Our target was the CdiI immunity protein domain-containing protein from Alysiella filiformis, or possibly one domain of it: MFFTHLNDFFEMLNHPSVELDEWYLADFIEQNVDVLQSHQAFDILVQFVSYLLQHDYGDFEYEIRTIIAALKRQADTNEIFWTEVQQNQFNHYFQAA

We started from this antibody Fv: VH: QVQLQESGAELVRPGASVKLSCKASGYTFTSGYMNWVKQRPGQGLEWIGNINPGDGSTNYNQKFKDKATLTVDKSSNTAYIQLSSPTSEDSAVYYCTRYYKSRAYWGQGTTLTVSA VL: DIQLTQSPALMSASPGEKVTMTCSASSSLEAIYWYQQKPRSSPKPWIYLTSNLGSGVPARFSGSGSGTSYSLTISSMEAEDAATYYCQQVLSIPPTFGGGTKLELK

The site combined a helical surface, including Phe3, Asn7, Asn14, Tyr51 and Gln54, with a loop running from His55 to Phe60. I'll mark antibody residues HC for heavy chain or LC for light chain, numbered sequentially along each; unmarked residues are the target's.

Every structure and outcome here came from prediction, and none was checked by experiment. A script chose the changes, and each variant was compared with the best design so far, the baseline.

## CDR-H3 and CDR-L1

We began with three changes: HC Lys101 to Leu, LC Glu30 to Thr and LC Ala31 to Ile. The starting antibody had no reliable placement on the target, so their original contacts were unknown.

The predicted outcome was a gain of affinity, and this became the baseline. HC Leu101 lay against Asn14 and Tyr57, with a backbone-to-backbone hydrogen bond to Asp56. LC Ile31 rested on Phe3, while LC Thr30 grazed Phe3 and Gln47. Less charge and more hydrocarbon plausibly suited these aromatic patches, though no single change could take the credit.

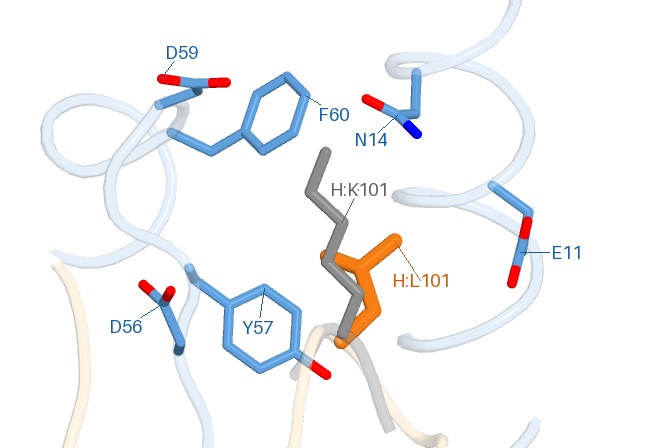
HC Lys101 to Leu near Asn14, Asp56 and Tyr57, with the old side chain gray, the new one orange and target residues blue. In every panel, a dashed line is a polar contact in that particular model; a bond that most other predictions lack is treated as absent in the text.

## LC position 91

Next came LC Leu91 to Arg, in CDR-L3, where the leucine nestled against Phe3, Gln47 and Tyr51.

Computed against the baseline, this was strongly negative for binding. The antibody no longer had a convincing placement, probably because a long, charged side chain fitted badly in a largely aromatic patch.

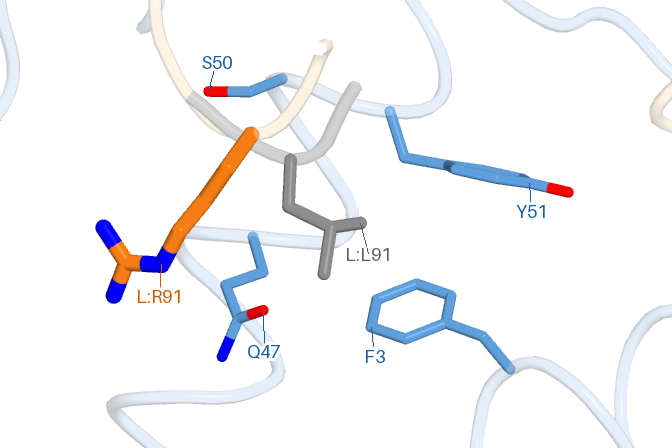
LC Leu91 to Arg, with Phe3, Gln47, Ser50 and Tyr51.

## CDR-H2 and CDR-L2

This variant paired HC Asn59 to Gln with LC Leu49 to Thr. The asparagine had contacted Val85, and the leucine Asn7.

The pair was likely a setback. The model could not position the antibody with confidence. Shortening LC Leu49 may have removed useful packing, but the heavy-chain change could also have been responsible.

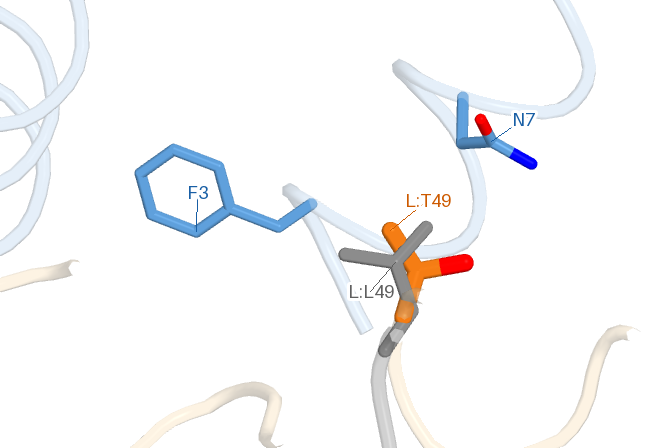
LC Leu49 to Thr, beside Phe3 and Asn7.

## LC position 52

In CDR-L2, we had LC Asn52 to Leu, at a residue that only brushed Asn7.

The prediction was a gain of affinity, and the leucine was carried forward. It too only brushed Asn7, so the contacts did not explain the gain.

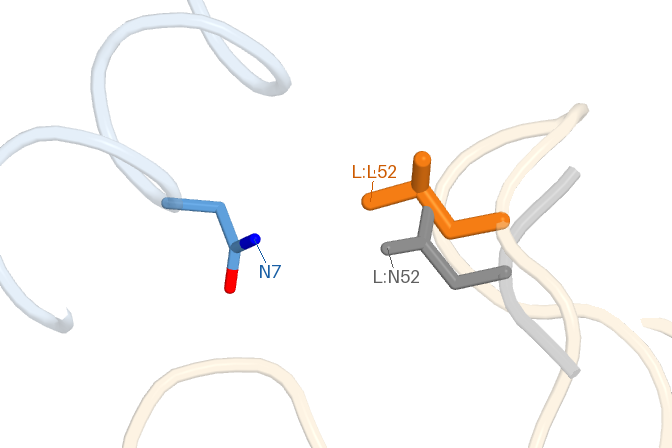
LC Asn52 to Leu, next to Asn7.

## HC position 32

Then came HC Gly32 to Asn, in CDR-H1. The glycine made glancing contact with Asp56.

Relative to the baseline, the computed effect on binding was negative. The asparagine added little contact, and Asp56 lost three interactions: a hydrogen bond from HC Ser31, a salt bridge with HC Arg98 and a backbone hydrogen bond with HC Tyr99. I would infer that adding a side chain disturbed the fit around this aspartate.

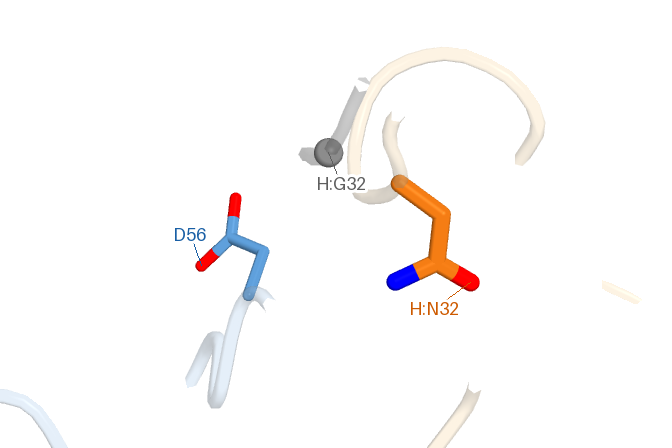
HC Gly32 to Asn, next to Asp56.

## LC position 94

LC Pro94 to Val altered a CDR-L3 residue with no consistent target contact.

This was likely an improvement, and it joined the baseline. The valine made no lasting contact either, but HC Asn35 gained a hydrogen bond to Gln54, while LC Val90 lost its backbone bond to that residue. LC Ile93 also reached Gln86. Removing the proline's constraint may have let the loop settle differently.

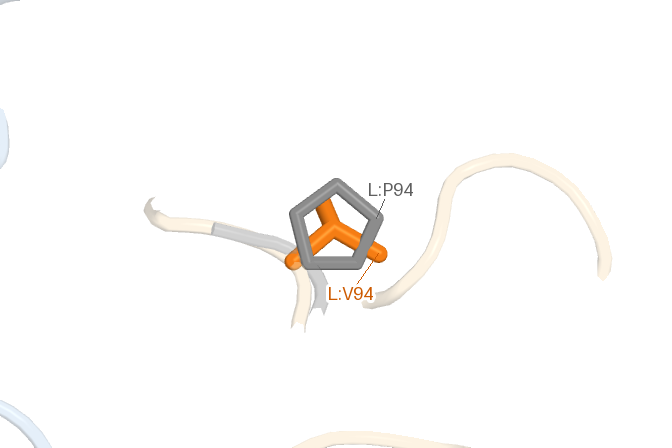
LC Pro94 to Val, with no target residue close enough to draw.

## Three hydroxyl-bearing residues

Here HC Ser102 to Arg came with LC Tyr33 to Met and LC Tyr48 to Val. The serine had hydrogen-bonded to Asn7 and Tyr51. LC Tyr33 had bonded to His55, and LC Tyr48, in the framework, skimmed Asn7.

The predicted outcome was a large loss of affinity, and no dependable arrangement of the complex emerged. Lost hydrogen bonds or crowding by the arginine could have contributed, but this variant could not separate the causes.

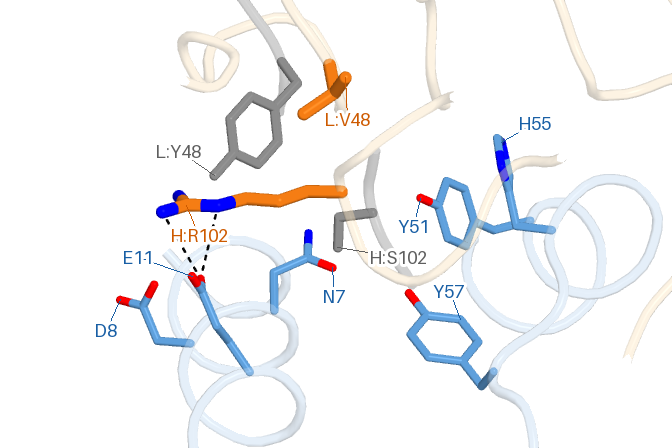
HC Ser102 to Arg and LC Tyr48 to Val, near Asn7, Glu11, Tyr51 and Tyr57.

## CDR-H3 and CDR-L2

The changes were HC Arg98 to Lys, HC Tyr99 to Leu and LC Leu52 to Thr. The arginine formed a salt bridge with Asp56, the tyrosine lay against Gln54 and His55 with its backbone bonded to Asp56, and the leucine grazed Asn7.

The computed comparison with the baseline was negative for binding. Both heavy-chain replacements preserved those interactions, but LC Thr52 had no regular contact. Despite some new CDR-L3 packing, hydrogen bonds vanished between HC Asn35 and Gln54 and between HC Ser102 and Asn7. Together, the changes may have shifted the fit.

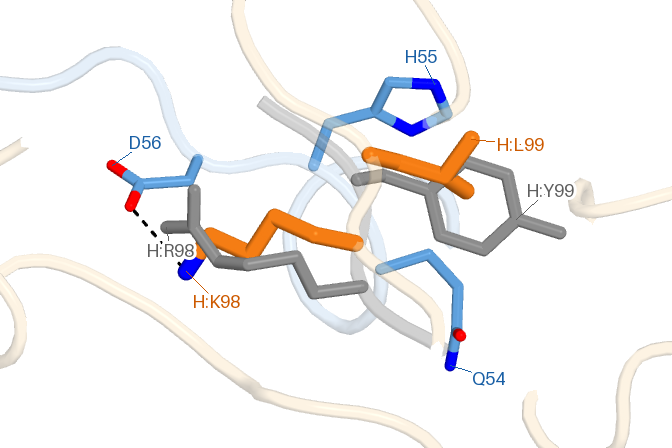
HC Arg98 to Lys and HC Tyr99 to Leu, with Gln54, His55 and Asp56.

## CDR-H1 and CDR-L2

HC Ser31 to Ile was combined with LC Ser51 to Met. The first serine hydrogen-bonded to Asp56; the second had no persistent partner.

The combination was likely a setback. LC Met51 reached Thr4, but HC Ile31 merely brushed Asp56 and Gly58. Isoleucine has no hydroxyl to offer a carboxylate, and that loss perhaps outweighed the new packing.

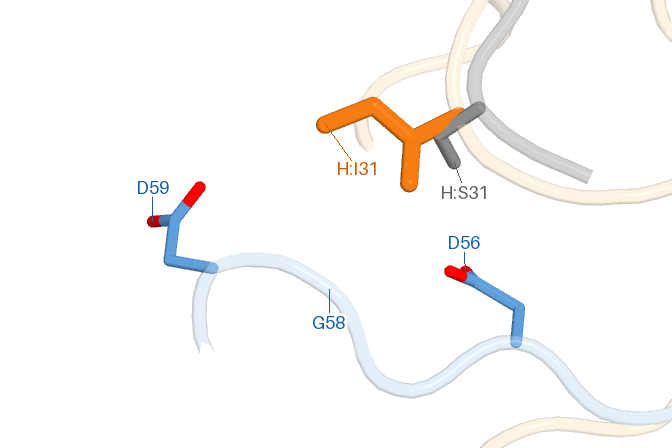
HC Ser31 to Ile, near Asp56, Gly58 and Asp59.

## LC position 33

LC Tyr33 to Phe removed just the hydroxyl from the CDR-L1 residue that hydrogen-bonded to His55.

The model predicted a loss of affinity. The remaining ring touched Tyr51 and His55 only lightly. HC Asn35 also lost its bond to Gln54, and HC Ser102 its hold on Asn7, suggesting that this hydroxyl helped align both chains.

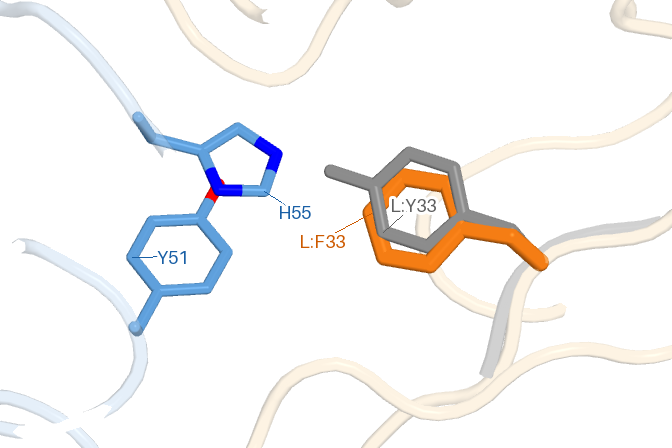
LC Tyr33 to Phe, with Tyr51 and His55.

## CDR-H3 and CDR-L3

Next were HC Tyr100 to Arg and LC Pro95 to Leu. The tyrosine had rested against Asp56, and the proline against Gln54.

Computed against the baseline, the pair was positive for binding, and both were kept. HC Arg100 formed a salt bridge with Asp59 and a hydrogen bond to Asn14. LC Leu95 stayed against Gln54, which gained a bond to the backbone of LC Ile93, although some contacts with Tyr51 and Leu53 disappeared. A positive charge plausibly suited this acidic loop, but either change might have driven the gain.

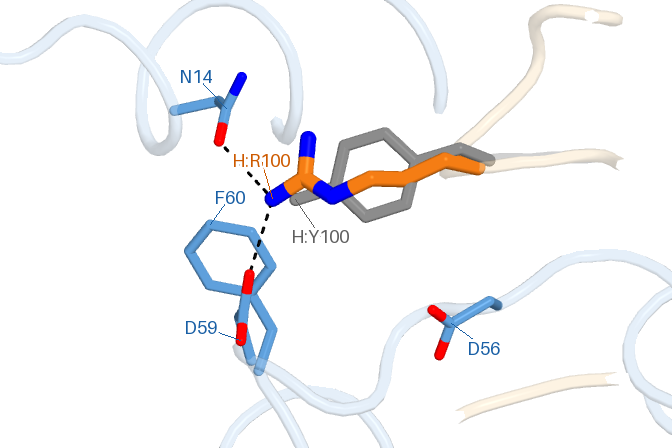
HC Tyr100 to Arg, among Asn14, Asp56, Asp59 and Phe60.

## LC positions 48 and 90

This variant carried LC Tyr48 to Trp and LC Val90 to Ala. By now the tyrosine sat against Asn7, while the valine contacted His55.

This was likely a step backward. The tryptophan still met Asn7, but the alanine contacted Gln54 instead of His55. The smaller side chain may have left a gap, or the larger ring may have fitted less well.

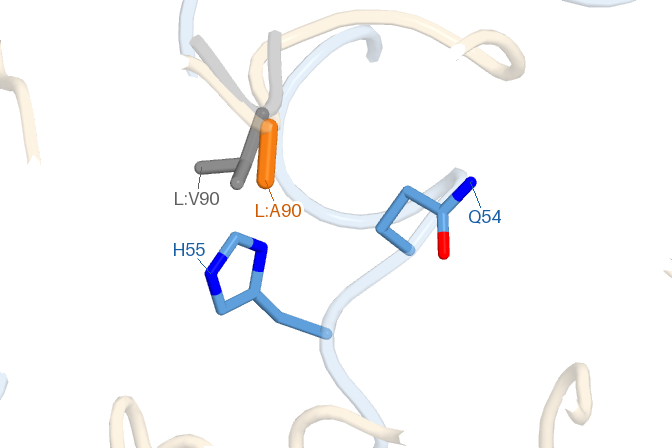
LC Val90 to Ala, beside Gln54 and His55.

## HC position 35

HC Asn35 to Ser shortened a CDR-H1 side chain that hydrogen-bonded to Gln54.

The predicted outcome was a large loss of affinity. Serine kept the bond, and the heavy chain even gained contacts, but LC Ile93 lost its backbone bond to Gln54 and LC Leu52 lost its packing against Thr4. The shorter reach may have shifted the antibody, though the contacts hardly explained so large a drop.

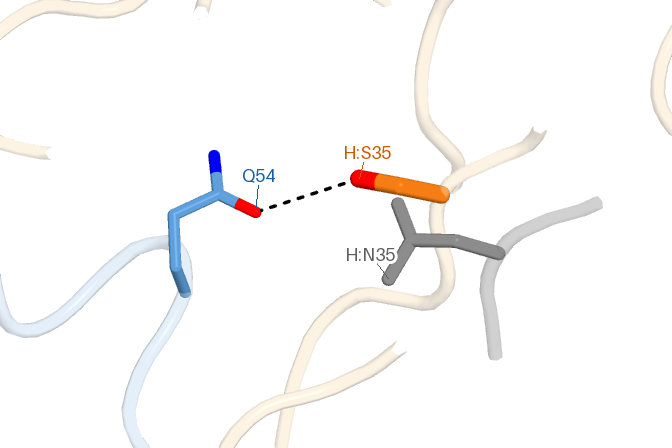
HC Asn35 to Ser, next to Gln54.

## LC position 52 again

With LC Leu52 to Arg, we returned to a residue that now lay against both Thr4 and Asn7.

The computed effect versus the baseline was strongly negative for binding. The arginine found a salt bridge with Asp8, and some packing appeared elsewhere. However, HC Arg100 lost its bridge to Asp59, and HC Leu101 left Asn14 and Phe60. Forming the new charge pair may have pulled CDR-H3 out of position.

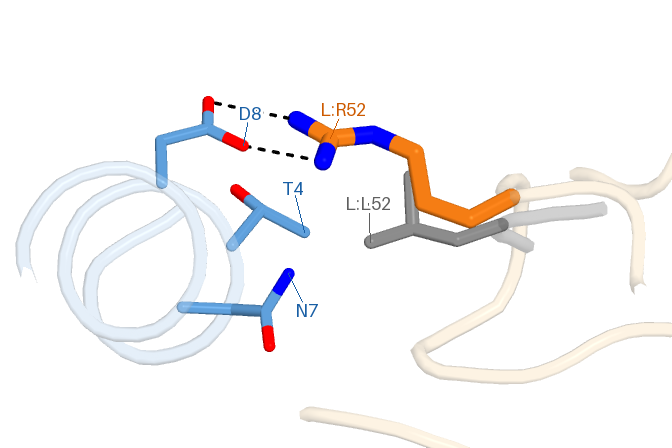
LC Leu52 to Arg, with Thr4, Asn7 and Asp8.

## LC position 92

LC Ser92 to Asn changed a CDR-L3 residue in light contact with Ser50, Leu53 and Gln54.

This was likely a wash, so the baseline stood. Asparagine grazed the same three residues, suggesting that either small polar side chain could be accommodated.

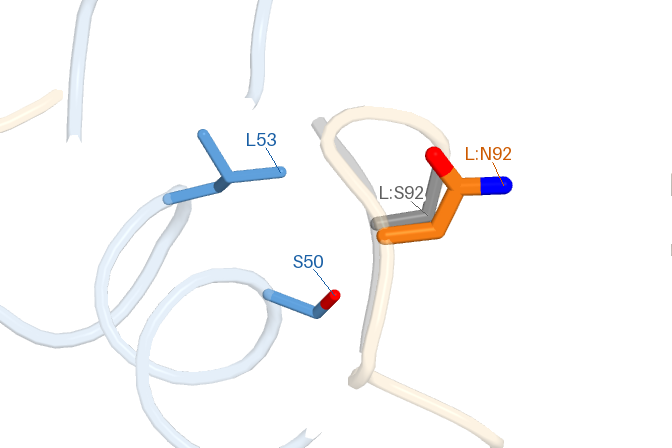
LC Ser92 to Asn, near Ser50 and Leu53.

## What the predictions favored

The best design overall carried HC Tyr100 to Arg, HC Lys101 to Leu, LC Glu30 to Thr, LC Ala31 to Ile, LC Asn52 to Leu, LC Pro94 to Val and LC Pro95 to Leu. It was predicted to bind far better than the start, with a confidently modelled interface.

Its sequence was: VH: QVQLQESGAELVRPGASVKLSCKASGYTFTSGYMNWVKQRPGQGLEWIGNINPGDGSTNYNQKFKDKATLTVDKSSNTAYIQLSSPTSEDSAVYYCTRYRLSRAYWGQGTTLTVSA VL: DIQLTQSPALMSASPGEKVTMTCSASSSLTIIYWYQQKPRSSPKPWIYLTSLLGSGVPARFSGSGSGTSYSLTISSMEAEDAATYYCQQVLSIVLTFGGGTKLELK

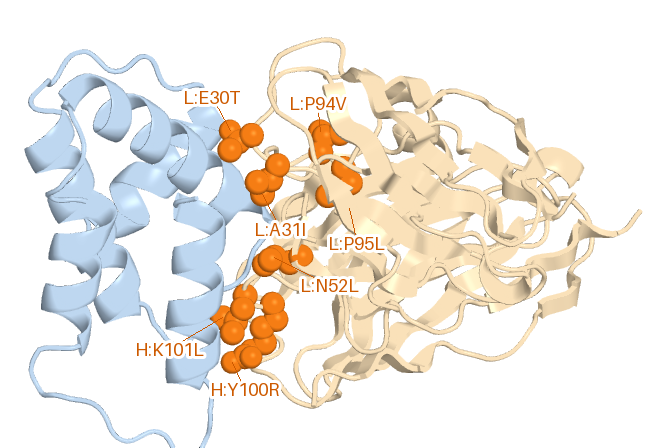
The whole final complex, with the target pale blue, the antibody pale orange and side chains that differ from the start as orange spheres.

So what did this target want? Along its acidic loop, the predictions favored positive charges and hydrogen bonds: HC Arg98 and HC Ser31 at Asp56, and HC Arg100 at Asp59. The backbones of HC Tyr99 and HC Leu101 also held Asp56, with the leucine covering Asn14, Tyr57 and Phe60. Nearby, HC Arg103 paired with Glu11.

Across Phe3, Thr4, Asn7 and Tyr51, they favored aliphatic side chains: LC Ile31, LC Leu49, LC Leu52 and LC Leu91. Between these regions, they favored well-placed polar groups, with HC Asn35 bonding to Gln54, LC Tyr33 to His55, and HC Ser102 to Tyr51 and Tyr57.

They argued against arginine at LC positions 52 and 91, even where it found a salt bridge, and against replacing HC Gly32 with asparagine, shortening HC Asn35 or removing the hydroxyl of LC Tyr33.